Side-chain substitutions in a minibinder against a magnesium transporter

The target was a magnesium transporter from Oscillospiraceae, or possibly one domain of it.

Target sequence: MVNEQKILEIIEKRRKAHPQDPQKEKLFWFPLRDALGDNEQDALFYLNNIDDDKAVFFSEIYEDVIERFPSNEMENIFKDIIDRAREYMITNDVFE

Starting binder sequence: MEIEEEEDEESKEKKIRRLYRILKYWVSQFRHRPGRKRGRILYIFIIEELAERLFYLIENLFPEDQKKKRADLIKEVIELLKELE

Folding the sequences together gives this model.
Amino acid sequence: MVNEQKILEIIEKRRKAHPQDPQKEKLFWFPLRDALGDNEQDALFYLNNIDDDKAVFFSEIYEDVIERFPSNEMENIFKDIIDRAREYMITNDVFE
Amino acid sequence: MEIEEEEDEESKEKKIRRLYRILKYWVSQFRHRPGRKRGRILYIFIIEELAERLFYLIENLFPEDQKKKRADLIKEVIELLKELE
């Protein structure tokens, strides 16, 4: 089951951290991946419904999520997420 | 009373600075994960598109009489892109 409250907590902490925080994997990336839970269909449903702001943070864990859920569906969602993250960052400040 | 409209030159310069920071971010993310071939292709595509946008803005924002500043900015972007190698 996707832990949406935990996702929001992690994203808020990531936003305040330096973009290249030396502990970014341990503090943010792995916990964010884990917050998607163990069920691929639940994760796909959640990721299909995130906004562009969240897409930036999920773009950082693309490889970690694909490693856990290796499927064409997940690859396609992340192609979209990464494109959305790039475009959103052009017009919006994401990291504080 | 005359209302003076300023051109968006300051906005264009801000866009150059923003695109450079974003490019630097994506180059840094690419370098963090050097061993993952599939992810590298997606990151390279993003980096190339951002670099093309940035080169275009630099070329069009800085006219001939600012040739050195334009060249310095282009060199800075090229040096950043060398980190991909």

No experiment stands behind the structures or binding outcomes described here; all are computed predictions.

The first round made Y25W in helix 1 of the starting binder, the initial template. For this variant, the predicted binding affinity declined. Y25 had rested against target residues P19, E60, M89 and F95 and hydrogen-bonded to E60. The variant could not be placed reliably, but the larger indole may have fitted poorly where a phenol had supplied both a ring and a hydroxyl.

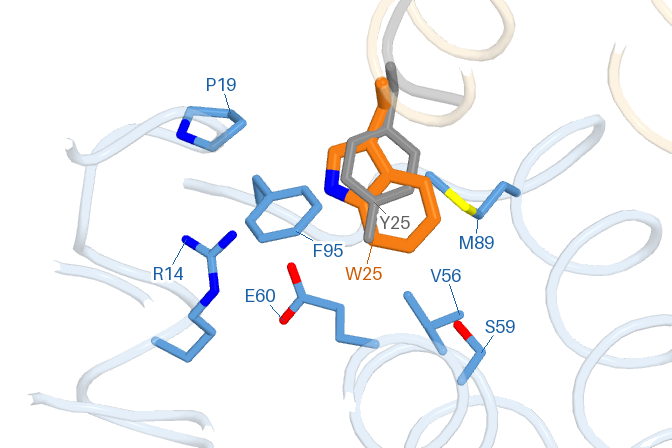
Y25W is shown with the old side chain in gray, the new in orange, and target residues including P19, E60, M89 and F95 in blue. These views use one predicted model apiece and draw its polar contacts as dashes; the description keeps to bonds found in a majority of the models.

Round 2 tried S28Q in the same helix. Predicted affinity for the target was essentially unchanged. Glutamine lay against target Q20 as serine had, so its extra reach apparently added little. Binder R38 ceased to rest against target E75, and the template was retained.

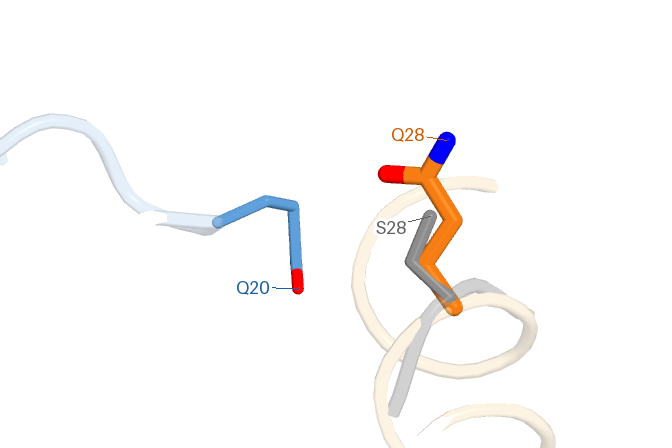
S28Q is shown beside target Q20.

Round 3 introduced K15T, earlier in helix 1. In the modelled complex, this was an affinity-neutral change. Neither residue made lasting contact with the target, which probably explains the indifference. Binder R38 shifted its packing from target E75 to I66, and the substitution was not kept.

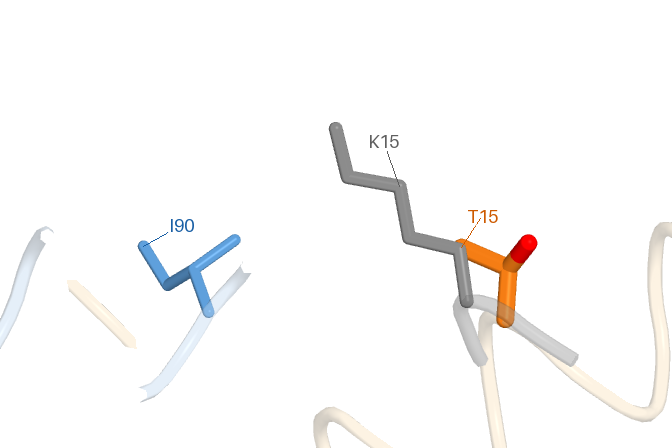
K15T is shown with target I90.

Round 4 placed R33L in the loop between helices 1 and 2. For this variant, the computed affinity fell. R33 had lain against target W29 and E63 and formed salt bridges with E63 and D64. No dependable binding mode emerged for the variant, which was dropped; leucine could offer hydrocarbon to the tryptophan, but presumably left the acidic patch poorly satisfied.

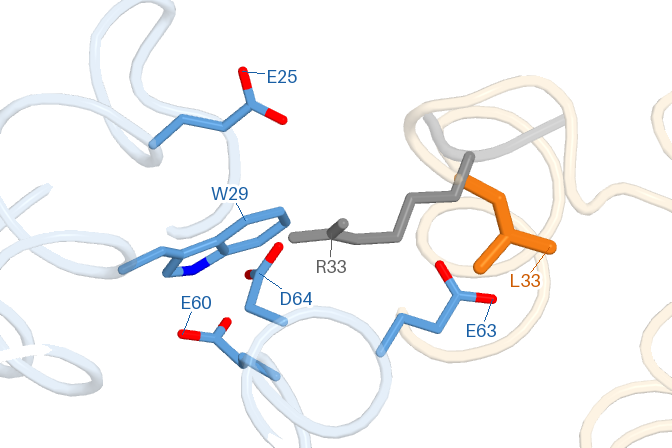
R33L is overlaid on the template's pose, near target W29, E63 and D64.

Round 5 combined helix and loop substitutions in Y25K/R36K. Predicted affinity was greatly reduced, and the template stood. The pair removed the aromatic ring beside target P19, M89 and F95, along with the guanidinium that had paired with target E63 and D64. Lysine preserved the charge at binder position 36, making Y25K the likelier cause, but the variant's placement was uncertain and neither substitution was tested alone.

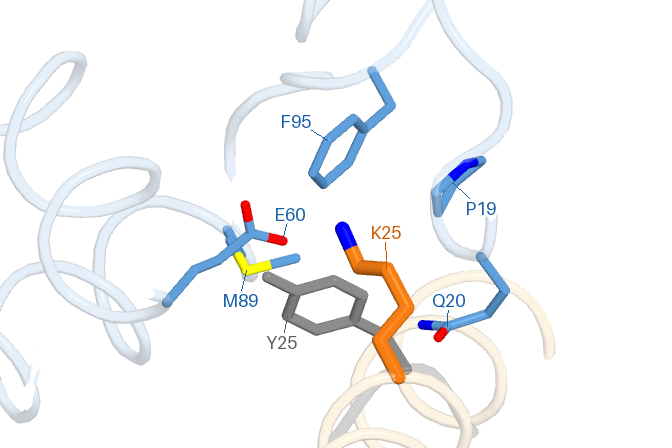
Y25K is overlaid on the template's pose, among target P19, E60, M89 and F95.

Round 6 tested R36H/Y43F, in the loop and helix 2. For the binder in complex with the target, the pair was predicted to be affinity-neutral. H36 stayed against target E63 but lost the salt bridges to E63 and D64, while F43, like the tyrosine before it, only grazed the target around S59. Unless the two effects cancelled, the charge at binder position 36 was dispensable in this template. Neither substitution was carried forward.

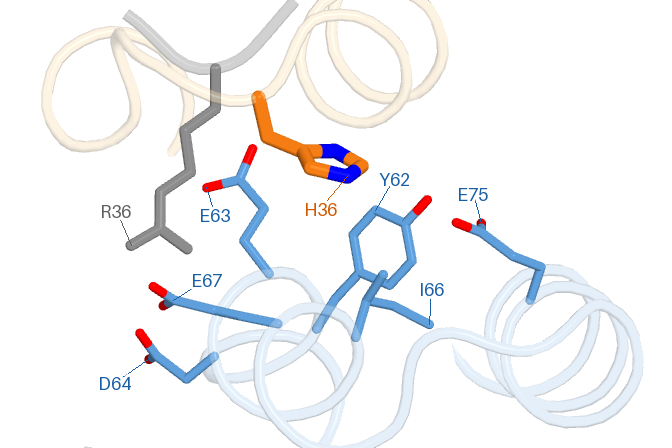
R36H is shown near target E63, D64, I66 and E67.

Round 7 made G35L in the loop. For this variant, the predicted binding affinity improved. Glycine had made no persistent contact, whereas leucine leaned against target E63, whose methylene groups offer nonpolar surface despite the terminal charge. Binder R36 gained a backbone hydrogen bond to E63 and binder R53 reached target I90, although binder H32 lost its contacts with target K24 and E25. Replacing a flexible glycine may also have steadied the loop. This variant became the template.

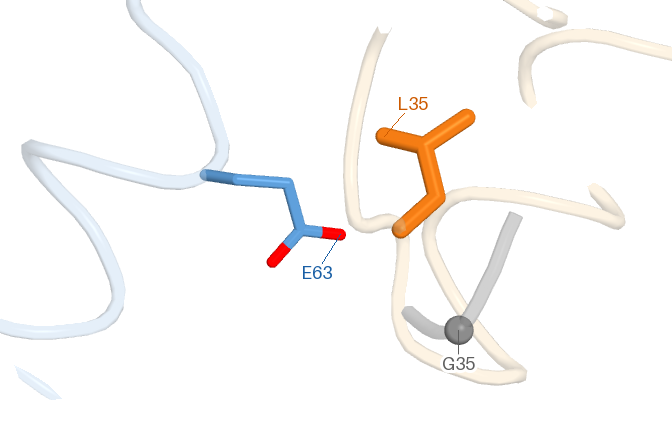
G35L is shown beside target E63, with the earlier binder overlaid on the new pose.

Round 8 applied R18L/Y25F to helix 1 of the new template. Modelled affinity for the target was sharply reduced. R18 had formed a salt bridge with target D93 and a hydrogen bond to the backbone of target N92, and Y25 had hydrogen-bonded to target E60. Neither nonpolar replacement could supply such bonds. With no trustworthy structure and both changes made together, the loss could not be apportioned, and both were discarded.

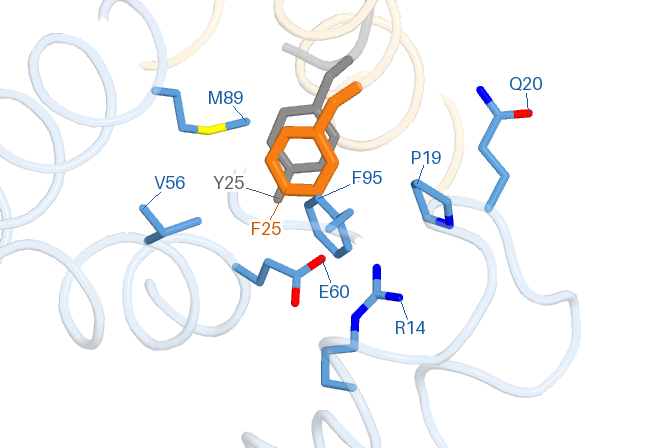
Y25F is shown among target P19, E60, M89 and F95.

Round 9 tried R21K, also in helix 1. In the complex, this was computed to be an affinity-neutral change. Arginine had only brushed target D93, and lysine made no sustained contact. A charge-conserving exchange at the rim apparently mattered little, and the template was left alone.

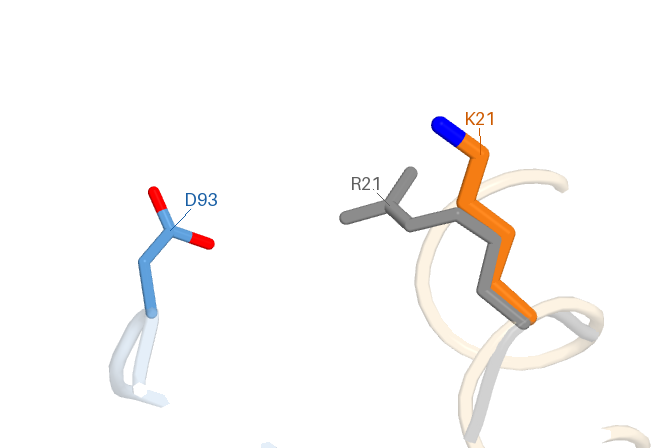
R21K is shown with target D93.

Round 10 made W26F in helix 1. For this variant, the expected binding affinity declined. Tryptophan had spread across I82, A85, R86 and M89 on one face of a target helix, while phenylalanine merely skimmed M89. Binder R53 also lost contact with target I90. The smaller ring seemed unable to cover this largely nonpolar surface, and W26 was retained.

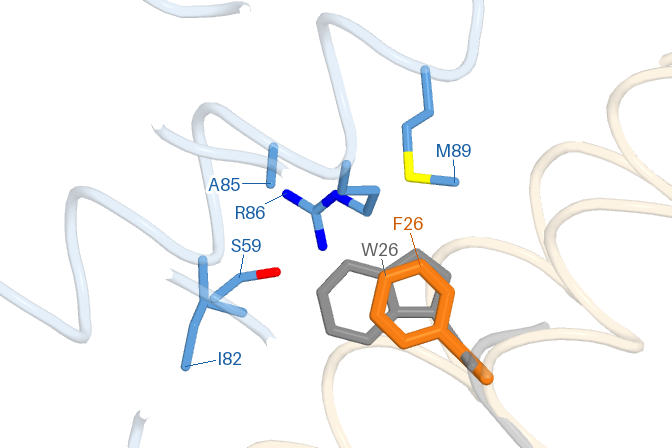
W26F is shown facing target I82, A85, R86 and M89.

Round 11 changed helices 1 and 2 with R18L/E49T. Predicted affinity after these substitutions was much lower. E49 had formed a salt bridge with target R86 while lying near the like-charged E87, so threonine would remove an attraction as well as a repulsion. Leucine again gave up the polar group that had engaged target N92 and D93. The rejected variant had no well-defined placement. Its sharing R18L with round 8 cast suspicion on that substitution without isolating it.

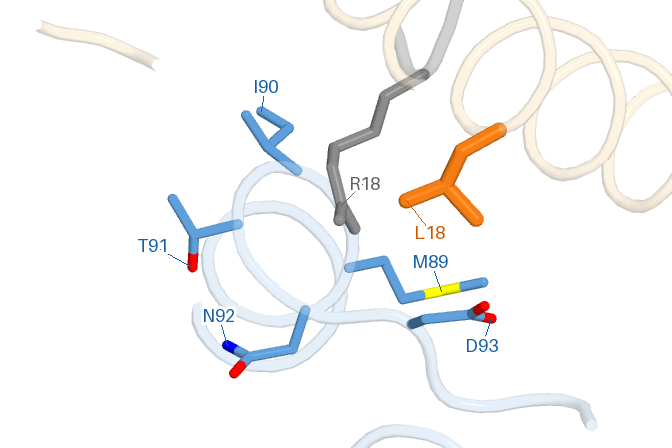
R18L is shown near target I90, N92 and D93.

Round 12 returned to helix 1 with Y25L. For the binder in complex with the target, this was predicted to be a strongly affinity-reducing change. Leucine lacked both the flat ring that had met target P19, M89 and F95 and the hydroxyl for target E60. Its own contacts were unresolved, but together with Y25W the result suggested that hydrophobicity alone did not satisfy this site. Tyrosine stayed.

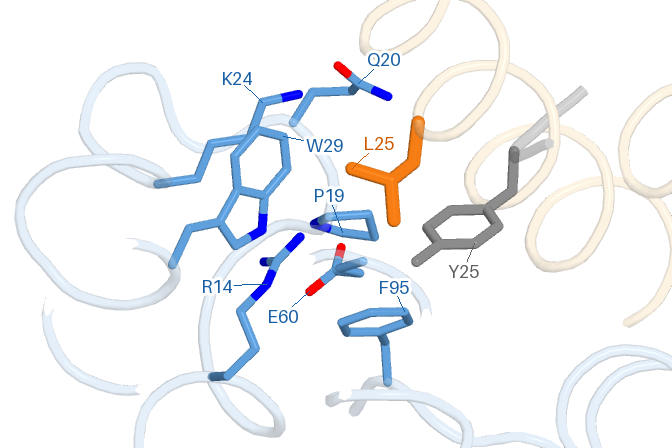
Y25L is shown with target P19, E60 and F95.

Round 13 introduced Q29R, toward the end of helix 1. For this variant, the computed affinity dropped steeply. Glutamine had hydrogen-bonded to target K24 and rested on target W29. Arginine is longer, cannot accept a hydrogen bond from lysine through its side chain, and would bring a positive charge near K24. These remained possible reasons, since no reliable complex emerged, and the substitution was set aside.

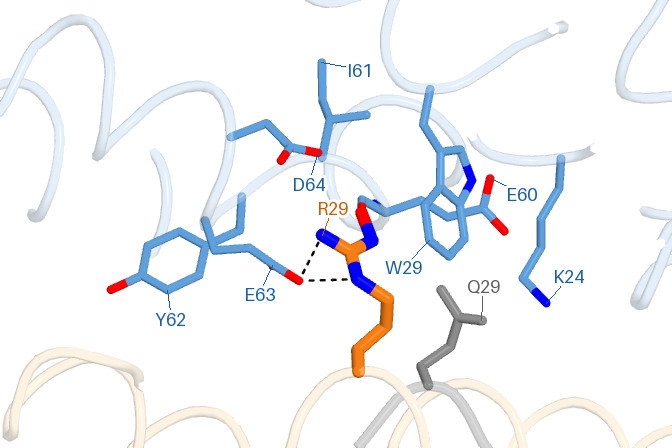
Q29R is shown among target K24, W29, E60 and E63.

Round 14 made G39V/L42T in helix 2. Predicted affinity for the target was greatly improved. G39 had scarcely reached target Y62 and E63, whereas valine sat against both. L42 had contacted target K79 and I82 in this template, and threonine met Y62 and I82. Binder H32 regained target K24 and E25, including the hydrogen bond to E25, while binder S28 lost a hydrogen bond to target Q20. Adding bulk at one turn and trimming it at the next may have seated the helix better, although neither substitution could be credited alone. Both entered the template.

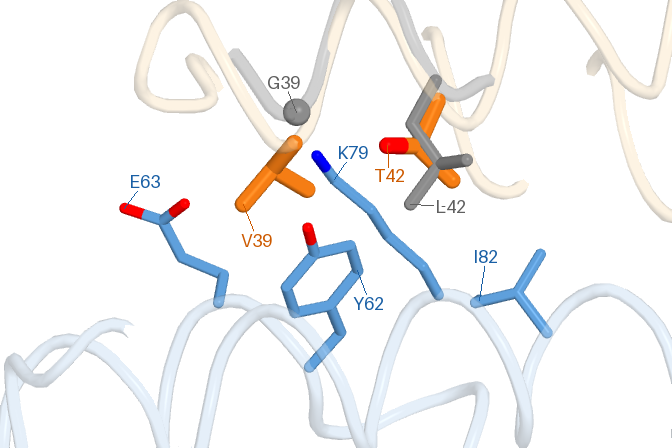
G39V/L42T is shown against target Y62, E63, K79 and I82.

Round 15 placed I46S one turn farther along helix 2. In the modelled complex, this was an affinity-enhancing change. Isoleucine had lain against target I82 and R86, while serine hydrogen-bonded to R86. Binder T42 gained a hydrogen bond to target Y62 and contact with K79, and binder E49 exchanged its salt bridge with R86 for a packing contact. A small polar side chain perhaps suited the arginine while leaving its neighbors room to settle. I46S was carried forward.

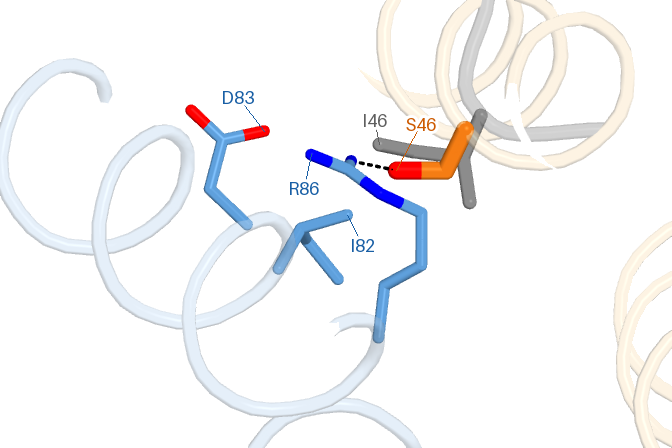
I46S is shown near target I82, D83 and R86.

Round 16 tried R53Y in helix 2. For this variant, the predicted binding affinity declined sharply. R53 had formed a salt bridge with target E87 and touched I90, despite lying near the positive R86. Tyrosine kept only the I90 contact. Binder R33 gained a hydrogen bond to the backbone of target E60 but lost its salt bridge with target E25, and binder R38 and T42 lost hydrogen bonds to target N72 and Y62, respectively. The attraction to E87 plausibly outweighed the nearby repulsion, though the distant losses may have contributed. Arginine was retained.

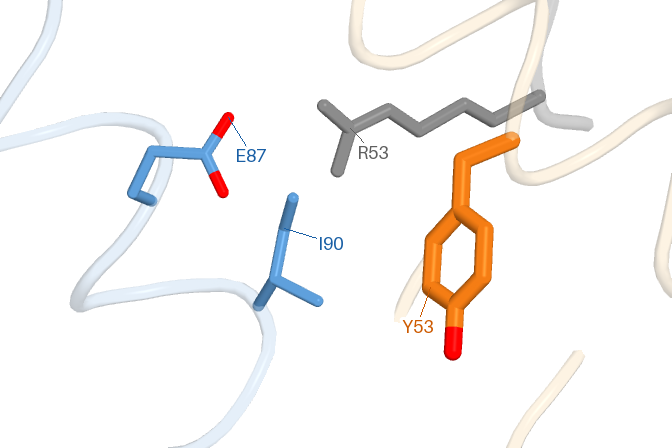
R53Y is shown beside target E87 and I90.

The best design was therefore the round 15 template, G35L/G39V/L42T/I46S. It was predicted to bind far better than the starting binder, and its interface was modelled with confidence.

Final binder sequence: MEIEEEEDEESKEKKIRRLYRILKYWVSQFRHRPLRKRVRITYIFSIEELAERLFYLIENLFPEDQKKKRADLIKEVIELLKELE

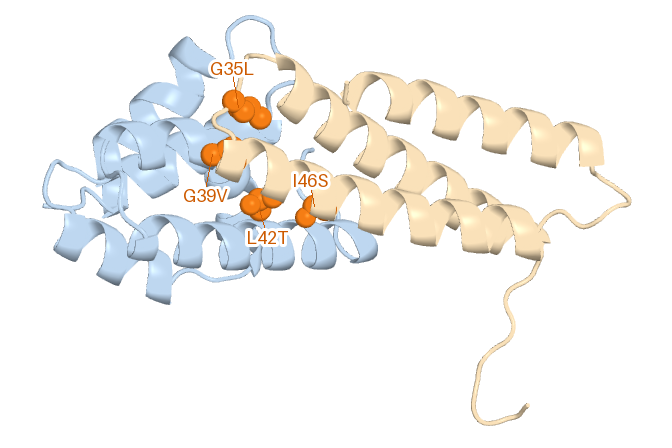
The whole final complex is shown with the target in pale blue, the binder in pale orange, and the G35L/G39V/L42T/I46S side chains as orange spheres.

In helix 1 of the binder, the predictions favored tyrosine at 25, meeting target P19, M89 and F95 while bonding to E60, and tryptophan at 26, covering the target helix from I82 to M89. They also favored neutral glutamine at 29, beside target K24. Around this center they preferred arginines facing acidic target residues: binder R33 at E25 and D64, binder R53 at E87 and, less certainly, binder R18 at D93. Binder positions 15, 21, 28, 36 and 43 appeared more tolerant.

In the binder's loop and helix 2, the predictions favored leucine at 35 against target E63, valine at 39 together with threonine at 42 around target Y62, and a small hydrogen-bonding side chain at 46 facing target R86. The changes they argued against were replacing binder Y25, shrinking W26, putting arginine at 29, and removing the positive charge at 33 or 53.